# Mutating an antibody Fv against a bacterial lactoylglutathione lyase relative

The target is a putative bacterial enzyme related to lactoylglutathione lyase.

Target sequence: MPVTGPDFISLQVRDLDASQAFYERYLGLVCSPAGPPHAVVFTTTPISFALREIVAGTELASAQHPGVGAAVWMHATDVQQIHDTLVADGHTIAMDPIDGPFGRTFTLVDPDGYRITLHDRA

Starting Fv, numbered sequentially along each chain: VH: QVQLQQSGPELVRPGVSVKISCKGSGYTFIDSEMHWVKQSHAESLEWIGVINIRFGFKNYNQKFKDKATMTVDISSSTAYLELARLTSEDSAIYYCARVENGRLYMDYWGQGTLVTVSS VL: DIVMTQTPKFLLVSAGDKVTITCKASQSVGHYLTWYQQKPGQSPKLLIYYASNRDTGVPDRFTGSGYGTDFTFTISTVQAEDLAVYFCQQMYSRQVTFGGGTKVEIK

Every structure here is predicted, and every binding outcome is inferred from those structures, not measured.

## Trial 1

The mutations are VH Phe57 to Tyr and VL Arg94 to Gly. The phenylalanine rests against target Phe8 and Pro36, while the arginine contacts target Pro33 and hydrogen-bonds to the Gly35 backbone.

Predicted binding is sharply reduced, so the starting design remains the template. The variant has no reliable pose. Losing the arginine's contacts may contribute, but the two mutations cannot be separated.

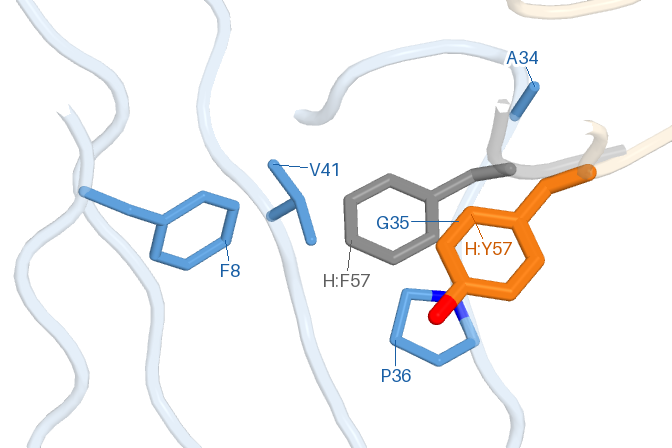
VH Phe57 (gray) to Tyr (orange), with target Phe8, Pro36 and their neighbours in blue. The close-ups each come from a single predicted structure, whose polar contacts are dashed; some don't hold up in repeat predictions, and the text doesn't count them.

## Trial 2

This trial combines VH Val50 to Phe, VH Lys58 to Met and VL Met91 to Phe. The valine lies against target Pro33 and Ala34, the lysine grazes Ala34 and Gly35, and VL Met91 meets Pro33.

The result is a large predicted loss, and nothing is kept. No dependable complex emerges, perhaps because two new rings crowd the same target loop.

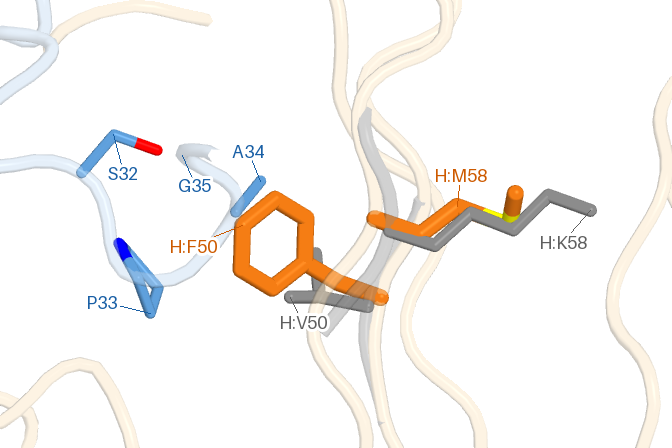
VH Val50 to Phe and Lys58 to Met, overlaid on the template's pose beside target Ser32 through Gly35.

## Trial 3

VH Phe57 to Asn is paired with VH Asn101 to Thr. The ring contacts target Phe8 and Pro36, and VH Asn101 skims target Thr43, Thr44 and Thr45.

The pair is expected to reduce affinity greatly and is dropped. The pose is uncertain, but a small amide is probably a poor substitute for a ring on nonpolar surface.

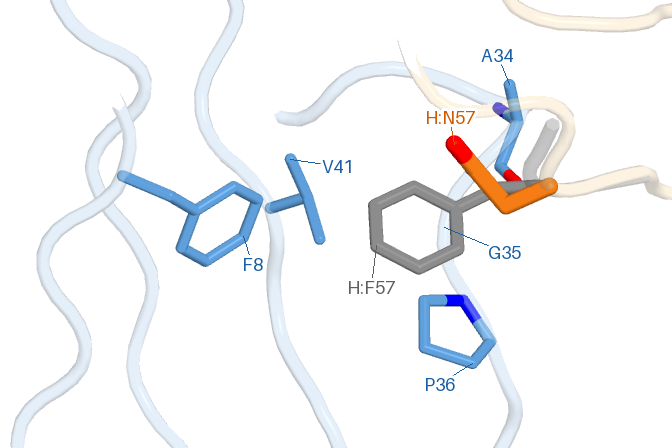
VH Phe57 to Asn, superimposed on the template's pose near target Phe8 and Pro36.

## Trial 4

CDR-H3 receives VH Gly102 to Arg and VH Leu104 to Phe. The glycine's backbone hydrogen-bonds to target Thr43, and the leucine touches target Val30 and Thr43.

A large predicted loss leaves the template in place. The variant cannot be placed with confidence; added bulk may hold the loop away from the target.

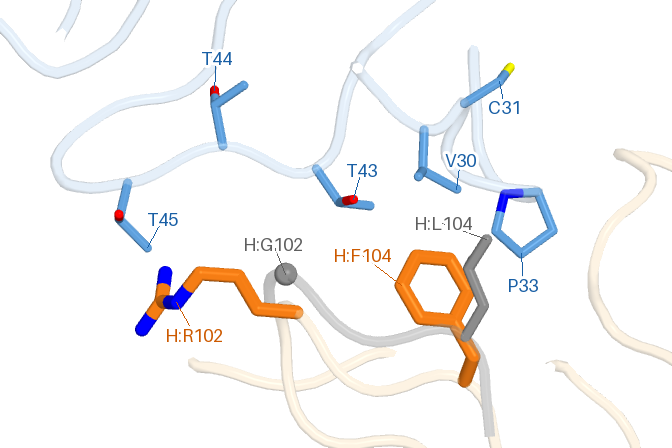
VH Gly102 to Arg and Leu104 to Phe, with target Val30, Pro33 and Thr43 through Thr45.

## Trial 5

Three VH mutations come together: Phe55 to His, Phe57 to Ala and Gly102 to Thr. The first ring covers target Asp7 and Phe8, the second Phe8 and Pro36, and the glycine bonds to target Thr43.

Predicted binding is much reduced, and the template stands. There is no trustworthy pose, plausibly because both rings around target Phe8 give way to less hydrophobic side chains.

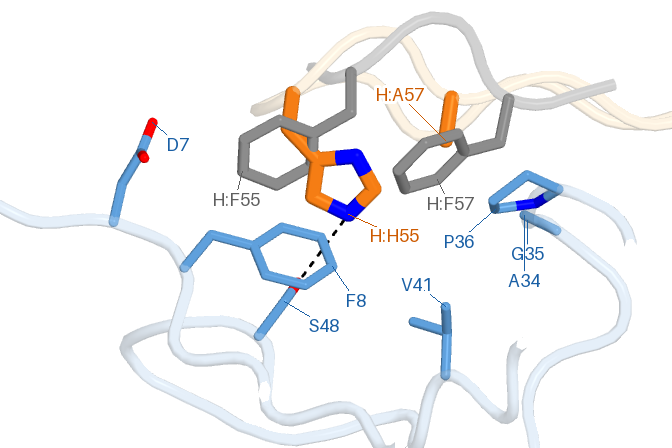
VH Phe55 to His and Phe57 to Ala near target Asp7, Phe8, Pro36 and Ser48.

## Trial 6

Here VH Phe55 to His joins VH Gly102 to Leu and VL Arg94 to Trp. The original residues engage target Asp7 and Phe8, Thr43, and Pro33 and Gly35, respectively.

The set is discarded after a large predicted loss. Its contacts cannot be read reliably, though a rigid indole seems unlikely to reproduce the arginine's reach to the target backbone.

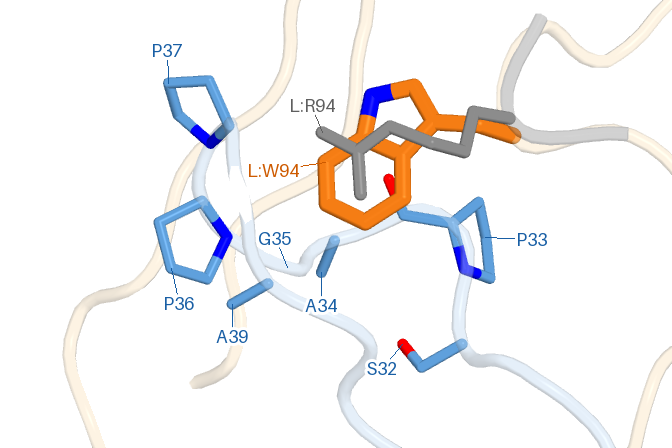
VL Arg94 to Trp, overlaid on the template's pose by target Pro33, Gly35 and Pro36.

## Trial 7

The mutations are VH Phe55 to Trp and VL Gly30 to Lys. The phenylalanine sits on target Asp7 and Phe8, while the glycine has no stable contact.

This is a predicted gain, and the variant becomes the template. The tryptophan keeps both contacts and adds packing and a hydrogen bond with target Ser48, whereas the lysine only brushes target Glu24. The indole's larger face and NH donor are the likelier cause, although neither mutation is tested alone.

Elsewhere, VH Asp31 settles against target Thr45, and VH Asn101 against Thr43 and Thr45. VH Leu104 loses target Thr43, VL Tyr32 loses target Val30, and VL Met91 loses target Pro33.

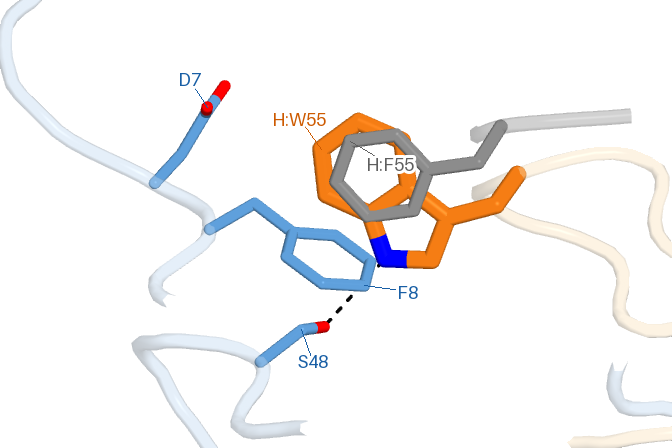
VH Phe55 to Trp with target Asp7, Phe8 and Ser48.

## Trial 8

VH Phe57 to Tyr comes with VH Lys58 to Val. In this template the ring contacts target Phe8, Ala34, Gly35, Pro36 and Val41, and the lysine just reaches Ala34.

Predicted binding is strongly reduced, so neither is kept. The tyrosine loses target Ala34 and Val41, the valine grazes Gly35, and VH Asp31 and Asn101 lose their packing on the target threonines. This suggests a shift across the interface, which either mutation could cause.

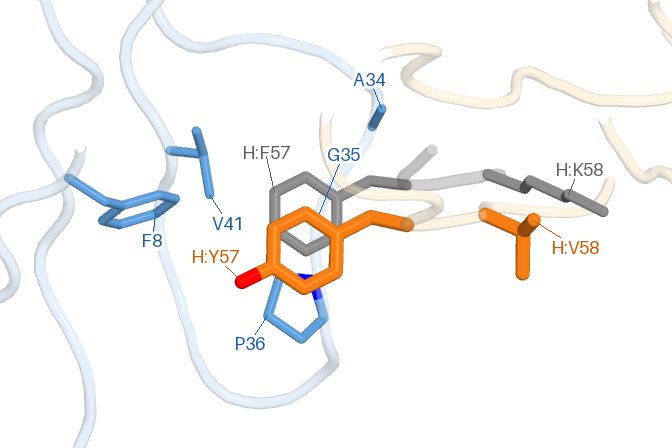
VH Phe57 to Tyr and Lys58 to Val beside target Phe8, Ala34 through Pro36, and Val41.

## Trial 9

This trial makes VH Phe57 to Ile, VL Ser93 to Ala and VL Arg94 to Leu. The ring occupies the patch around target Phe8 and Pro36, and the serine has no lasting contact. The arginine touches target Pro33 and now bonds to the backbones of Gly35, Pro36 and Ala39.

A large predicted loss follows, and the template is retained. No convincing pose is found. Leucine's side chain cannot donate hydrogen bonds, which may be part of the cost.

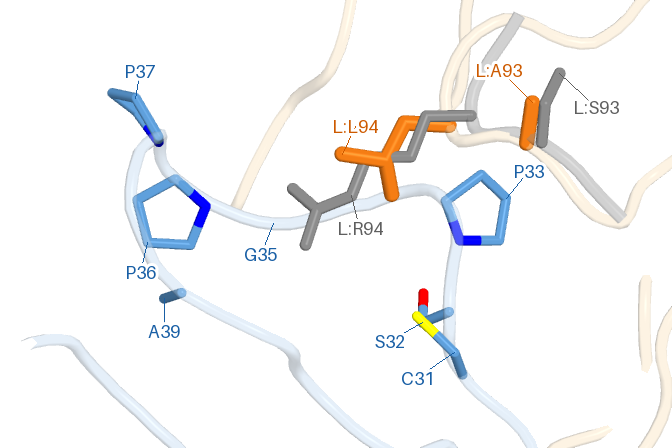
VL Ser93 to Ala and Arg94 to Leu near target Pro33, Gly35, Pro36 and Ala39.

## Trial 10

VH Leu104 to Thr is paired with VL Met91 to Tyr. The leucine lies against target Val30, and the methionine no longer makes a steady contact.

The pair is expected to enhance affinity and is carried forward. The threonine keeps target Val30, and the tyrosine reaches target Pro33. Aromatic faces suit proline rings, so this restored contact may explain the gain, though the threonine could contribute.

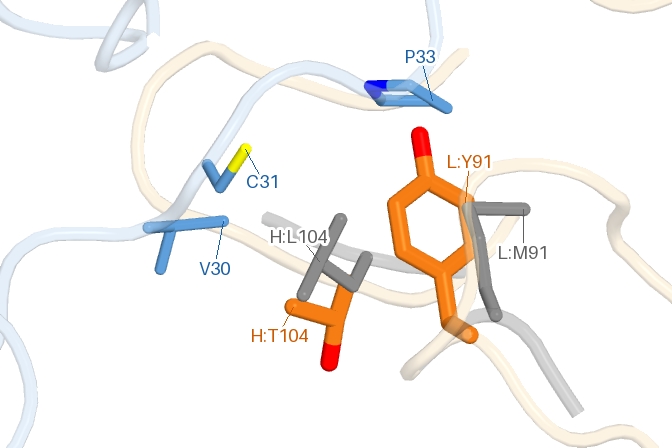
VH Leu104 to Thr and VL Met91 to Tyr with target Val30, Cys31 and Pro33.

## Trial 11

CDR-L1 receives VL Val29 to Ser and VL His31 to Trp. Neither original residue touches the target consistently.

Predicted binding is reduced, and both are dropped. The replacements make no stable contact either, while VL Tyr91 gains a hydrogen bond to the target Cys31 backbone. The contacts do not explain the loss.

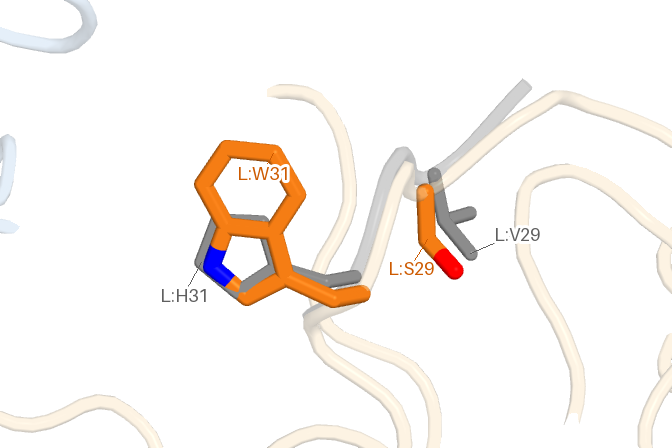
VL Val29 to Ser and His31 to Trp, with no target residue close enough to draw.

## Trial 12

The mutations, all in VL, are Asn53 to Lys, Tyr92 to Gly and Val96 to Ile. None of these positions steadily contacts the target in the template.

A predicted gain makes this variant the new template. The new residues also lack stable contacts, but VH Asn101 acquires a hydrogen bond to target Thr45. The effect is presumably indirect and cannot be assigned to one mutation.

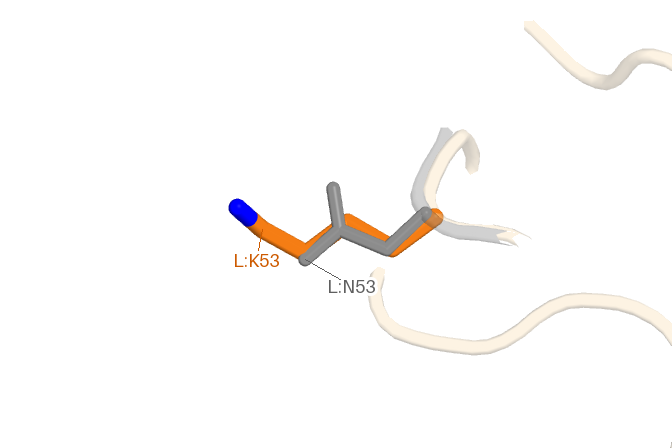
VL Asn53 to Lys, with no target residue within drawing range.

## Trial 13

VH Phe57 to Leu accompanies VH Gly102 to Val. The ring spans target Phe8, Ala34, Gly35, Pro36 and Val41, and the glycine's backbone bonds to target Thr43.

These mutations are expected to reduce affinity markedly and are not kept. The leucine holds only target Ala34 and Pro36. The valine preserves the backbone bonds, but VH Asn101 loses its bond to target Thr45. Both the thinner packing and the lost bond may matter.

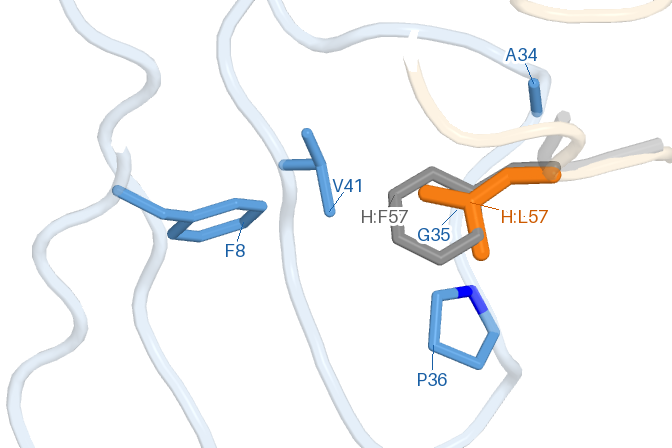
VH Phe57 to Leu among target Phe8, Ala34, Gly35, Pro36 and Val41.

## Trial 14

VH Phe57 to Tyr is now paired with VL Tyr50 to Ile. The phenylalanine covers the same patch, and VL Tyr50 lightly touches target Val30.

Predicted binding is essentially unchanged, and the template stays. VH Tyr57 keeps target Ala34, Gly35 and Pro36 but loses Phe8 and Val41, and the isoleucine has no steady contact. Tyrosine appears tolerable here, so the losses in trials 1 and 8 may reflect its partner mutations or the different templates.

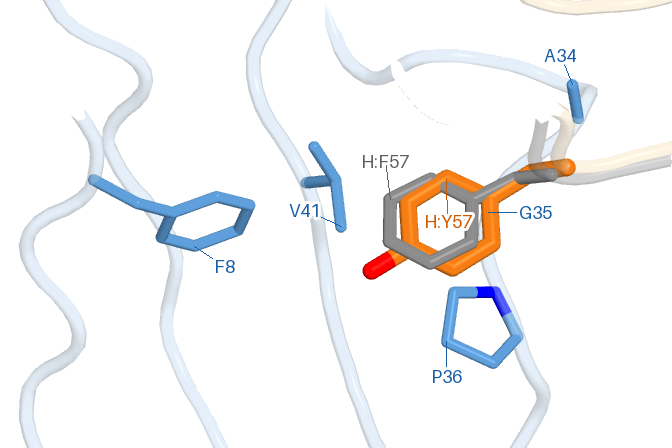
VH Phe57 to Tyr near target Phe8, Pro36 and Val41.

## The best design and what the predictions favor

The best design comes from trial 12 and shows a large predicted gain over the start. It carries VH Trp55 and Thr104, and VL Lys30, Lys53, Tyr91, Gly92 and Ile96.

Final Fv: VH: QVQLQQSGPELVRPGVSVKISCKGSGYTFIDSEMHWVKQSHAESLEWIGVINIRWGFKNYNQKFKDKATMTVDISSSTAYLELARLTSEDSAIYYCARVENGRTYMDYWGQGTLVTVSS VL: DIVMTQTPKFLLVSAGDKVTITCKASQSVKHYLTWYQQKPGQSPKLLIYYASKRDTGVPDRFTGSGYGTDFTFTISTVQAEDLAVYFCQQYGSRQITFGGGTKVEIK

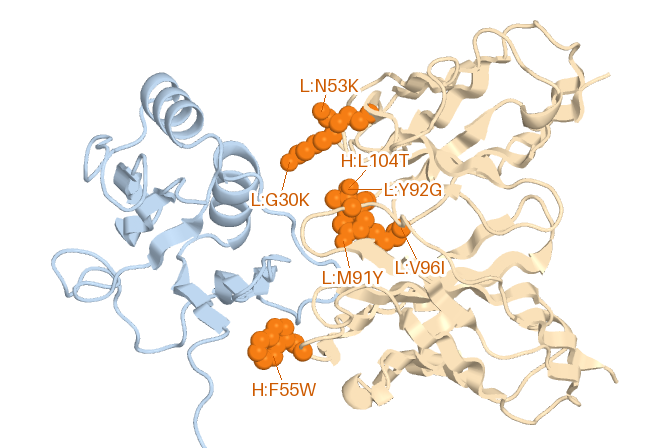
The final complex, with the target pale blue, the binder pale orange and the mutated side chains as orange spheres.

The predictions favor aromatic side chains on the target's nonpolar patches: VH Trp55 on Phe8 with a hydrogen bond to Ser48, VH Phe57 across Phe8, Pro36 and Val41, and VL Tyr91 on Pro33. Compact residues suffice at VH Val50, against target Pro33 and Ala34, and at VH Thr104, against target Val30.

They also favor polar partners for the target's loops. VL Arg94 bonds to the backbone of target Gly35, Pro36 and Ala39, VH Glu33 to target Ser32, and VH Asn59 to the target Pro33 backbone. VH Asn101 and the Gly102 backbone hold target Thr43 through Thr45.

The predictions disfavor nonaromatic residues at VH 57, histidine at VH 55, phenylalanine at VH 50 or 104, and replacing VH Lys58, VH Gly102 or VL Arg94. Each of these was tried only alongside other mutations, so its individual cost remains uncertain.